# Fitting a minibinder to a death-on-curing toxin

The surface this binder covers runs across several helices and their neighboring loops on a death-on-curing family toxin from a Rothia type II toxin-antitoxin system. The 82-residue minibinder meets it with its second and third helices and its C-terminal tail.

Target sequence: MHYLTLAQALAVHARLAPGQHLKPGGEHLLESALARPTTSYADHKLYPGVFDKAAALLEALVQNHPFTDGNKRTAYTCTILFLSLNGWDILPLEELEDNEQAQFVVQVAEHTLTFEKIAHQLEQWATPRIP

Starting binder: FREAIERVRELIKEIRELFEEAKTSGEPYPVYREAFRLTNEALAILLVLFDEDPDNKEVSSLMDQAAAILNKLNAIFFPGLH

Folding the sequences together gives this model.
């Protein structure tokens, strides 16, 4: 299982949102978000599956809000890259005009989706990278 | 490491060709979707290389190029997402 490092996330954000940066205290917020997929409780992994881990990452990044701007773009891009590193692709939806994936990220940011719905939605959109 | 760099260069070349194809396509959206897939593949490879040698100037330059492409695609697919 490949996880994103702090340096990797910063490199992504700097390029997606030029001129933006971490908020005061934002480094801790970002580190906390990047660590969440590996969380254990009572000797059990809280996020055992790759889509549970991706959902945890997305939720933590967008809700912790570590940057001055570009938090949603960076969060979704990092989530897509996390999945890509672990053998899954997410693509923009084929013919939807309502920008469903962008709306999904906003809903995650607004706390209007359950964790289970977030993980399920990512799994529904993902396709395995071919053997 | 060198093989991964060559793969990224190949991906970026293919992506640029897809953007040219989209200009004359009657259905450019699927062409941009394929470009999106390849761009994220390139960035994923580049993140691994970046972790191995964060000071590598060629990796940094390729990351700049791939991210610039991704920014154009994000404007197409996810307008207003900030």
């Amino acid at each position: 299982m490949h996880y994103l490092t702090l340096a990797q996330a910063l490199a992504v954000h700097a390029r997606l949102a030029p001129g933006q940066h971490l908020k005061p205290g934002g480094e801790h917020l970002l580190e906390s978000a990047l660590a969440r997929p590996t969380t254990s409780y009572a000797d059990h992994k809280l996020y055992p599956g790759v889509f549970d881990k991706a959902a945890a990452l997305l939720e933590a990044l967008v809700q912790n809000h570590p940057f001055t701007d570009g938090n949603k773009r960076t969060a979704y891009t990092c989530t897509i890259l996390f999945l890509s590193l672990n053998g899954w692709d997410i693509l923009p939806l084929e013919e939807l005009e309502d920008n469903e994936q962008a709306q999904f990220v906003v809903q995650v940011a607004e706390h209007t989706l359950t964790f289970e719905k977030i993980a399920h939605q990512l799994e529904q959109w993902a396709t395995p990278r071919i053997p | 490491f060198r093989e991964a760099i060559e793969r990224v260069r190949e991906l970026i070349k293919e992506i640029r060709e897809l953007f040219e194809e989209a200009k004359t396509s009657g259905e450019p959206y699927p062409v941009y979707r394929e470009a999106f897939r390849l761009t994220n593949e390139a960035l994923a490879i580049l993140l691994v290389l970046f972790d191995e040698d964060p000071d590598n100037k060629e990796v940094s330059s390729l990351m700049d190029q791939a991210a610039a492409i991704l920014n154009k695609l994000n404007a197409i697919f996810f307008p207003g997402l900030h």

The structures and outcomes here are all model predictions, untested at the bench. Edits always refer to the binder, and each mutant is built on and compared with the working design, the best so far.

## The helical face and the tail

What does L47Q+A67V+L70Q+N74L do to the starting binder? Predicted affinity falls sharply. Leu47, in binder helix 2, rests against the target's Gln8, Val12 and Leu81. Glutamine still hydrogen-bonds to Gln8 but leaves the other two. Val67 and Leu74 find new target contacts, yet a polar group on this greasy patch may cost more than they return.

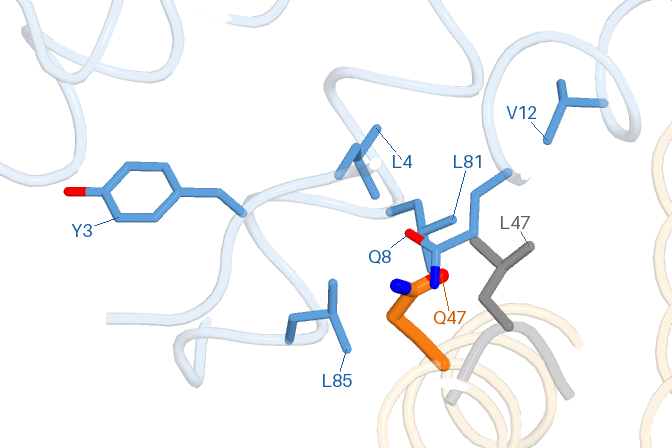
L47Q near target Gln8, Val12, Leu81 and Leu85, with the old side chain gray, the new one orange and target residues blue. Throughout, dashed lines are the polar contacts of just the one model drawn; the discussion ignores those that don't recur across predictions.

How does V48G+H82W fare? It underperforms in silico. The binder's terminal His82 makes backbone hydrogen bonds with target Gly70, Asn71 and Lys72. Tryptophan gives these up to lean on target Arg73, suggesting that its bulk displaces the tail. Val48 hardly reaches the target, though glycine could weaken its helix.

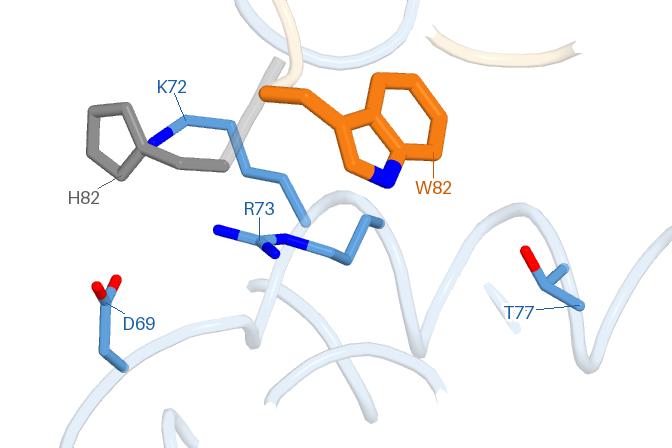
H82W beside target Asp69, Lys72, Arg73 and Thr77.

Does F36Y+S60D make a difference? The prediction is essentially unchanged, so the working design stays. Asp60 turns a hydrogen bond with target Arg15 into a salt bridge, while Tyr36 keeps target Leu91 and Pro92 but loses Ile80. The effects may cancel, or both may be small.

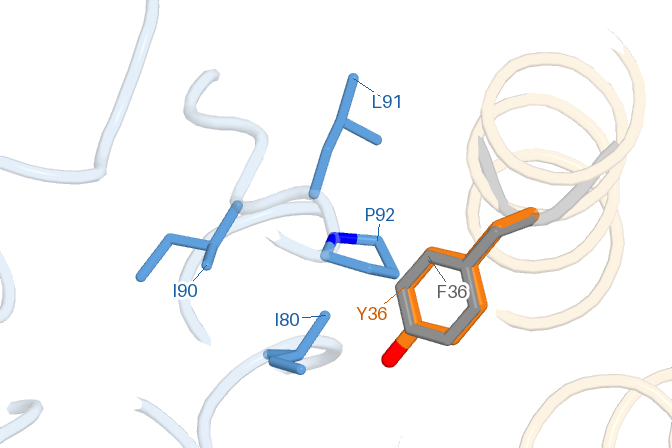
F36Y with target Ile80, Leu91 and Pro92.

## Along binder helix 2 and its neighbors

What comes of R37F+N74T? A predicted loss. Phe37 keeps arginine's contact with target Leu91 and adds Asp89, a carboxylate poorly suited to a nonpolar ring. Thr74 reaches target Arg73. Meanwhile the binder slips off target Ile80 and Val12, so the cause is hard to place.

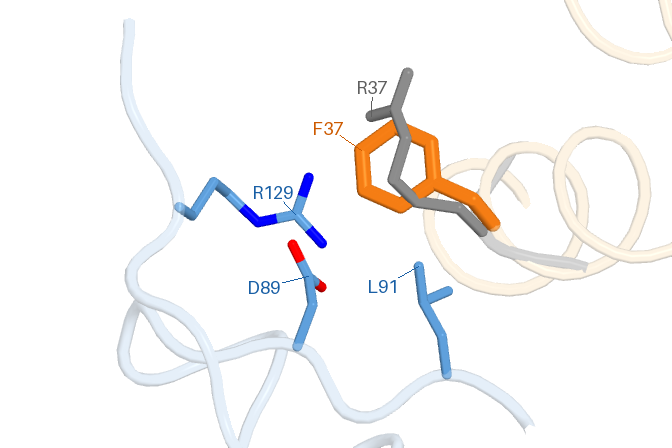
R37F near target Asp89, Leu91 and Arg129.

And Y29W+R33E+A44K+L70H? It scores far below the working design. Binder Tyr29 and Arg33 hydrogen-bond to the target backbone at Leu93 and Pro92, respectively, and their replacements only graze that loop. Glu33 also brings negative charge near target Glu94, and Lys44 positive charge near target Arg129. Together these probably outweigh His70's new bond to target Thr77.

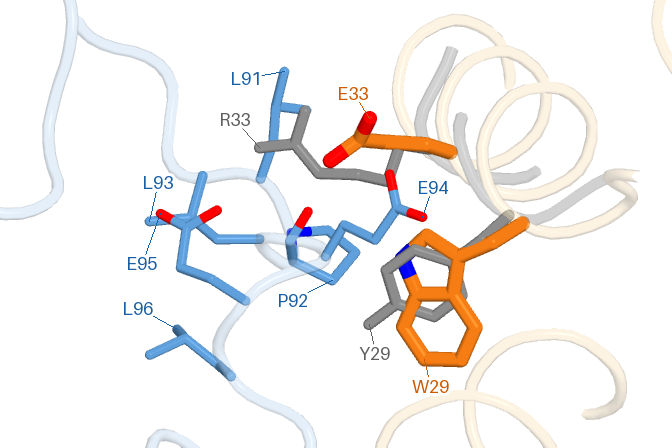
Y29W+R33E along the target loop from Leu91 to Leu96.

How do the aromatic swaps L47F+F77Y turn out? Predicted affinity drops. Phe47 retains leucine's partners and adds target Leu4, while Tyr77 stays on target Pro92. Nothing at the edited sites explains the drop, but binder Phe36 loses target Ile80 and Leu91, perhaps because the helix shifts.

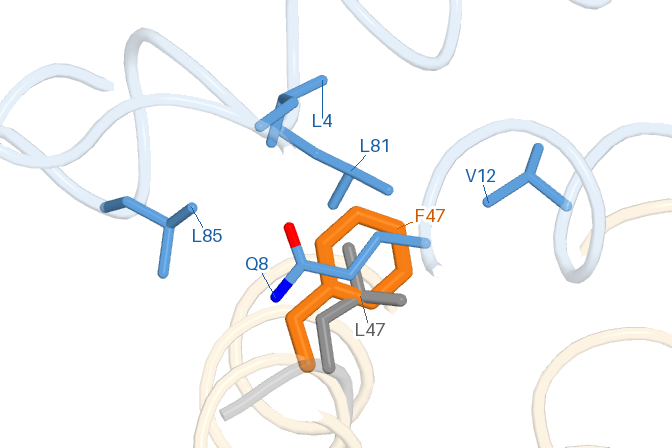
L47F among target Leu4, Gln8, Val12 and Leu81.

What happens with F78Q+L81I in the tail? This mutant underperforms in silico. Gln78 hydrogen-bonds to target Gln101 and touches Tyr76, but abandons phenylalanine's packing on Pro92 and Ala102. Ile81 loses leucine's contact with target Val105 and its backbone bond to Arg73. The tail seems to depend on well-fitted hydrophobic side chains.

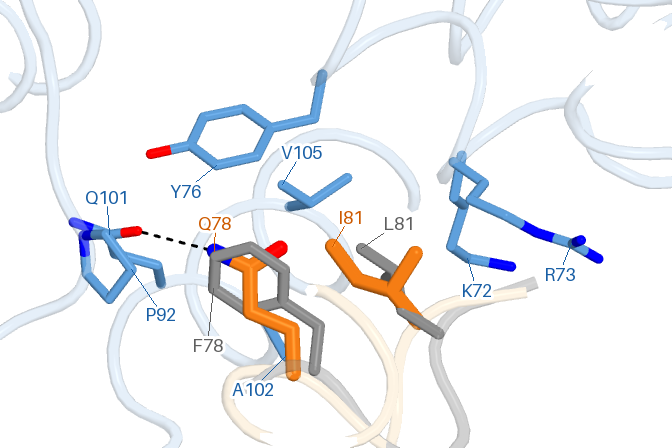
F78Q+L81I with target Arg73, Tyr76, Pro92, Gln101, Ala102 and Val105.

Where does F36W+N40L+A44Y+F77L land? Below the working design. Trp36 and Leu77 keep the old partners, Leu40 adds target Leu81, and Tyr44 extends to target Ser84 and Arg129. However, binder Leu47 leaves target Val12 and the tail loses its bond to target Arg73. Added bulk may disturb the fit farther away.

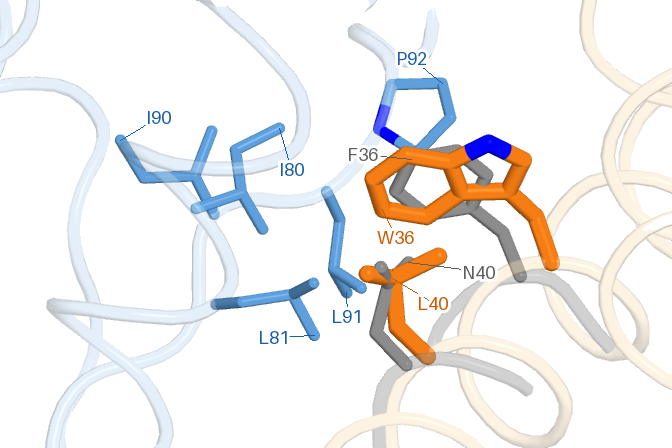
F36W+N40L against target Ile80, Leu81, Leu91 and Pro92.

What is the effect of L47R+D64I? A large predicted loss, with no reliable binding arrangement from which to read new contacts. Plausibly, arginine is unwelcome on the hydrophobic patch that Leu47 covers, and isoleucine cannot replace Asp64's salt bridge with target Arg15.

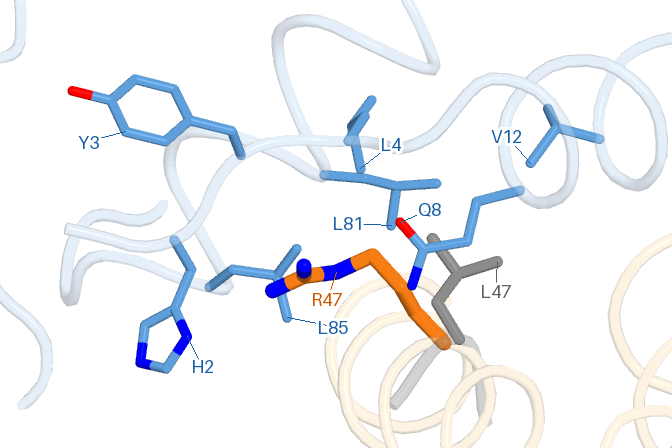
L47R laid onto the earlier design's pose, near target Gln8, Val12 and Leu81.

How about A44V+D51Y+M63W+D64E? Predicted affinity falls. Val44 adds target Ser84, Tyr51 remains peripheral, and Glu64 preserves the salt bridge. Trp63 trades methionine's contact with target Arg15 for Ala11 and Val12, while the binder loses touch with target Ile80. No single edit stands out as the cause.

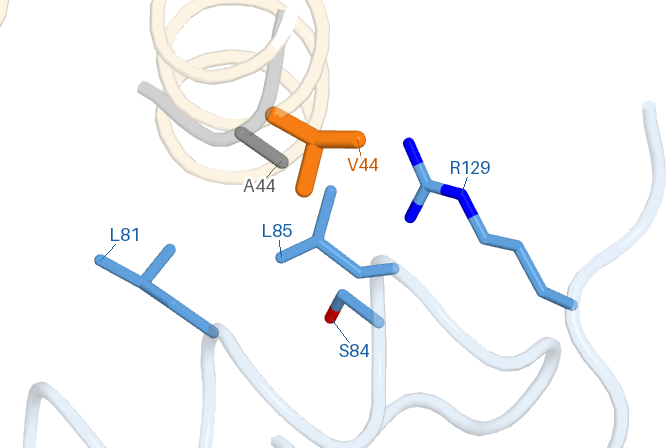
A44V near target Leu81, Ser84, Leu85 and Arg129.

## The tail and the Gln8 patch

What does F50I+L70Y+L81N+H82M bring? It scores below the working design. Phe50 covers target Ala7, Gln8 and Ala11, whereas isoleucine only brushes Ala11. Asn81 keeps just target Ala102, and Met82 takes over much of leucine's place, giving up the backbone bonds to target residues 70–72. Tyr70's new bond to target Thr77 apparently cannot compensate.

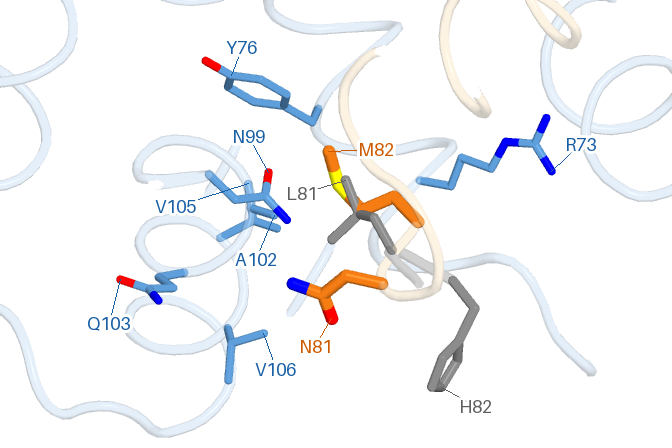
L81N+H82M near target Arg73, Tyr76, Ala102 and Val105, with the old binder laid onto the new pose.

How does N40W+L47Y+N71I+L81E compare? It underperforms in silico. Trp40 spreads over more of the target and Tyr47 keeps leucine's partners. But Ile71 lacks asparagine's hydrogen bond to the backbone of target Arg15, and Glu81 all but leaves its site, probably because a charge fits poorly beside target Ala102 and Val105.

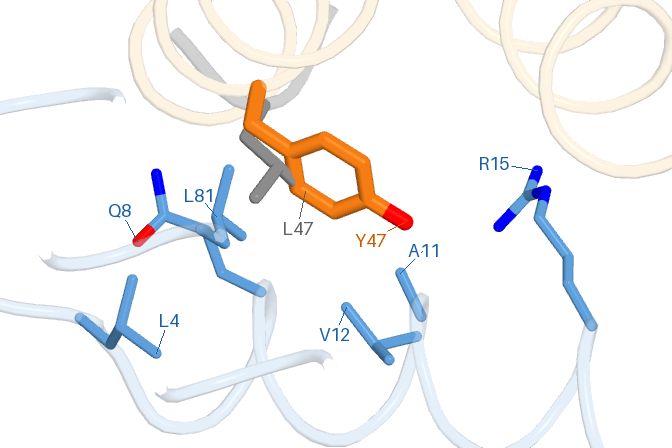
L47Y with target Gln8, Val12, Arg15 and Leu81.

What about F36S+H82Q? It brings a predicted gain and becomes the working design, with both edits carried forward. Ser36 touches only target Pro92, which binder Arg33 now also packs against. Gln82 keeps the backbone bonds to target Gly70 and Asn71, though not Lys72. The contacts don't readily explain the gain, but they show that covering target Ile80 is dispensable here.

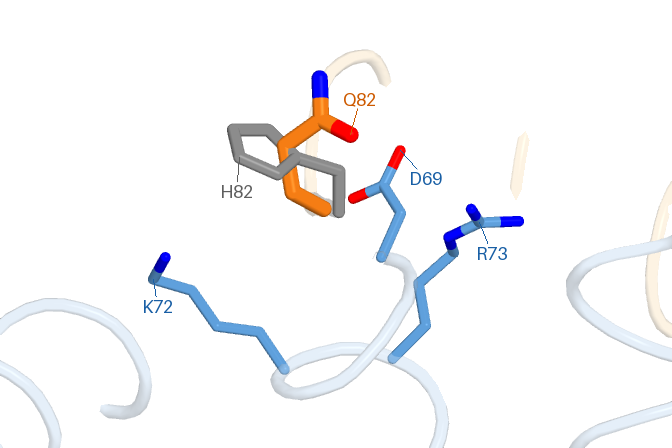
H82Q beside target Asp69, Lys72 and Arg73.

## The Pro92 loop and the surrounding helices

What does R33Q+F50Y+D51I+F77M do to this new working design? Predicted affinity falls steeply. Gln33 still hydrogen-bonds to the backbone of target Pro92 but loses arginine's packing on Pro92 and Glu94, and binder Tyr29 loses its bond to target Leu93. Tyr50 leaves target Gln8 as Ile51 moves onto it, and Met77 stays on Pro92. A loosened hold on the loop is a likely contributor.

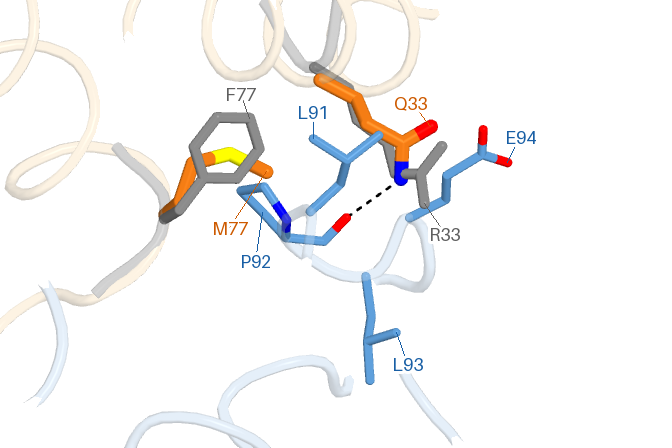
R33Q+F77M beside target Leu91, Pro92, Leu93 and Glu94.

How does F50I+L70W+N71A+F77N perform? It scores far below the working design. Ile50 again makes only glancing contact, and Ala71 lets go of target Arg15 and Leu16. Trp70 trades Leu16 for target Thr77 and Ile80, and Asn77 stays on target Pro92, while binder Arg33's packing thins. Several anchors appear to weaken at once.

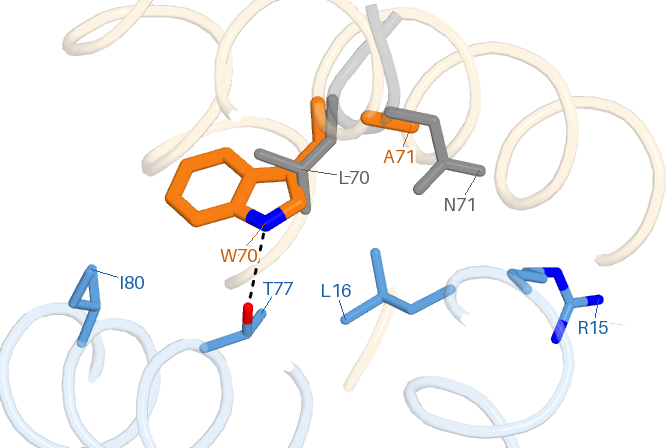
L70W+N71A near target Arg15, Leu16, Thr77 and Ile80.

What follows from R33K+F50M+N71K+I76L? A predicted loss. Met50 keeps phenylalanine's partners and Leu76 remains marginal. Lys33 and Lys71, however, lose the hydrogen bonds to the target backbone at Pro92 and Arg15, and binder Tyr29 again loses its bond to target Leu93. At position 33, positive charge alone seems insufficient without arginine's broad guanidinium group.

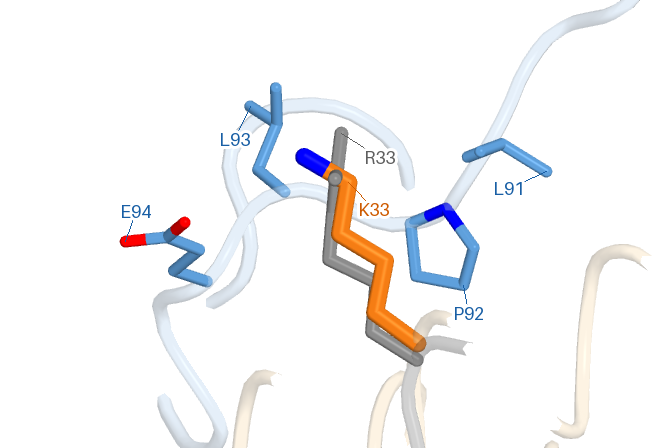
R33K next to target Leu91, Pro92, Leu93 and Glu94.

And what of S36Y+A44M+D51N+F78Y? It outperforms the working design in silico, and all four edits are kept. Tyr78 retains the packing on target Pro92 and Gln101 while adding Tyr76 and a hydrogen bond to Gln101, the bond that glutamine made earlier without holding Pro92. Met44 extends from target Leu85 to Ser84 and Arg129. Tyr36 and Asn51 gain no partners, so positions 44 and 78 are plausible sources, though neither is isolated.

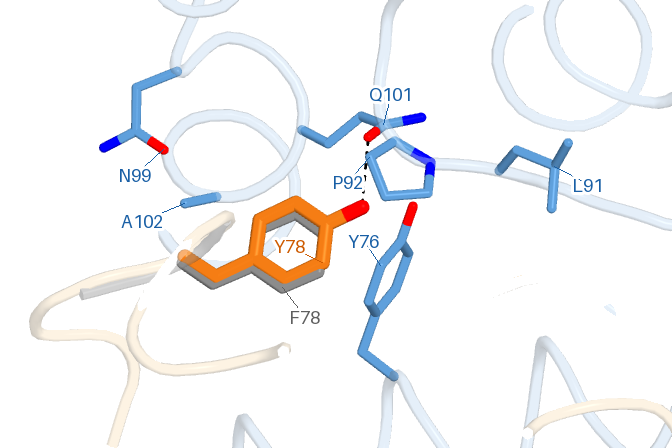
F78Y among target Tyr76, Pro92, Gln101 and Ala102.

## The whole interface

That mutant is the best overall. It differs from the start by F36Y+A44M+D51N+F78Y+H82Q, scores above it, and has a confidently predicted interface.

Final binder: FREAIERVRELIKEIRELFEEAKTSGEPYPVYREAYRLTNEALMILLVLFNEDPDNKEVSSLMDQAAAILNKLNAIFYPGLQ

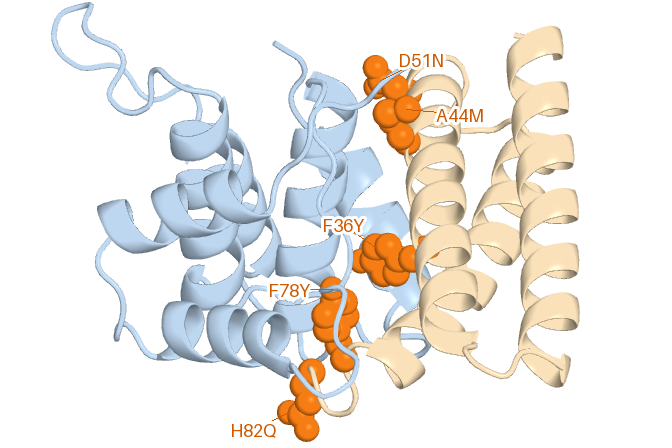
The final complex, with the target pale blue, the binder pale orange and side chains that differ from the start as orange spheres.

What does this target want? Every mutant combines edits, so preferences at single positions are inferences. At the target's Pro92 loop, the predictions favor binder Tyr29 and Arg33 hydrogen-bonding to the backbone, with Phe77 against the proline. On the helical face, they favor hydrophobic Leu47 and Phe50 around target Gln8, and flexible, uncharged Met44 over target Leu85. Target Arg15 is best met by an acid at binder position 64 and by Asn71 bonding to its backbone.

In the tail, the predictions favor an aromatic residue at 78, preferably tyrosine, leucine at 81, and a residue such as glutamine at 82 that preserves the backbone bonds to target Gly70 and Asn71. Position 36 is comparatively permissive.

They disfavor polar or charged residues at binder positions 47 and 81, aromatic rings at 47, lysine near target Arg129, tryptophan at 82, and replacing Arg33 or Asn71. Above all, they warn against reaching for new contacts at the expense of hydrogen bonds to the target's backbone.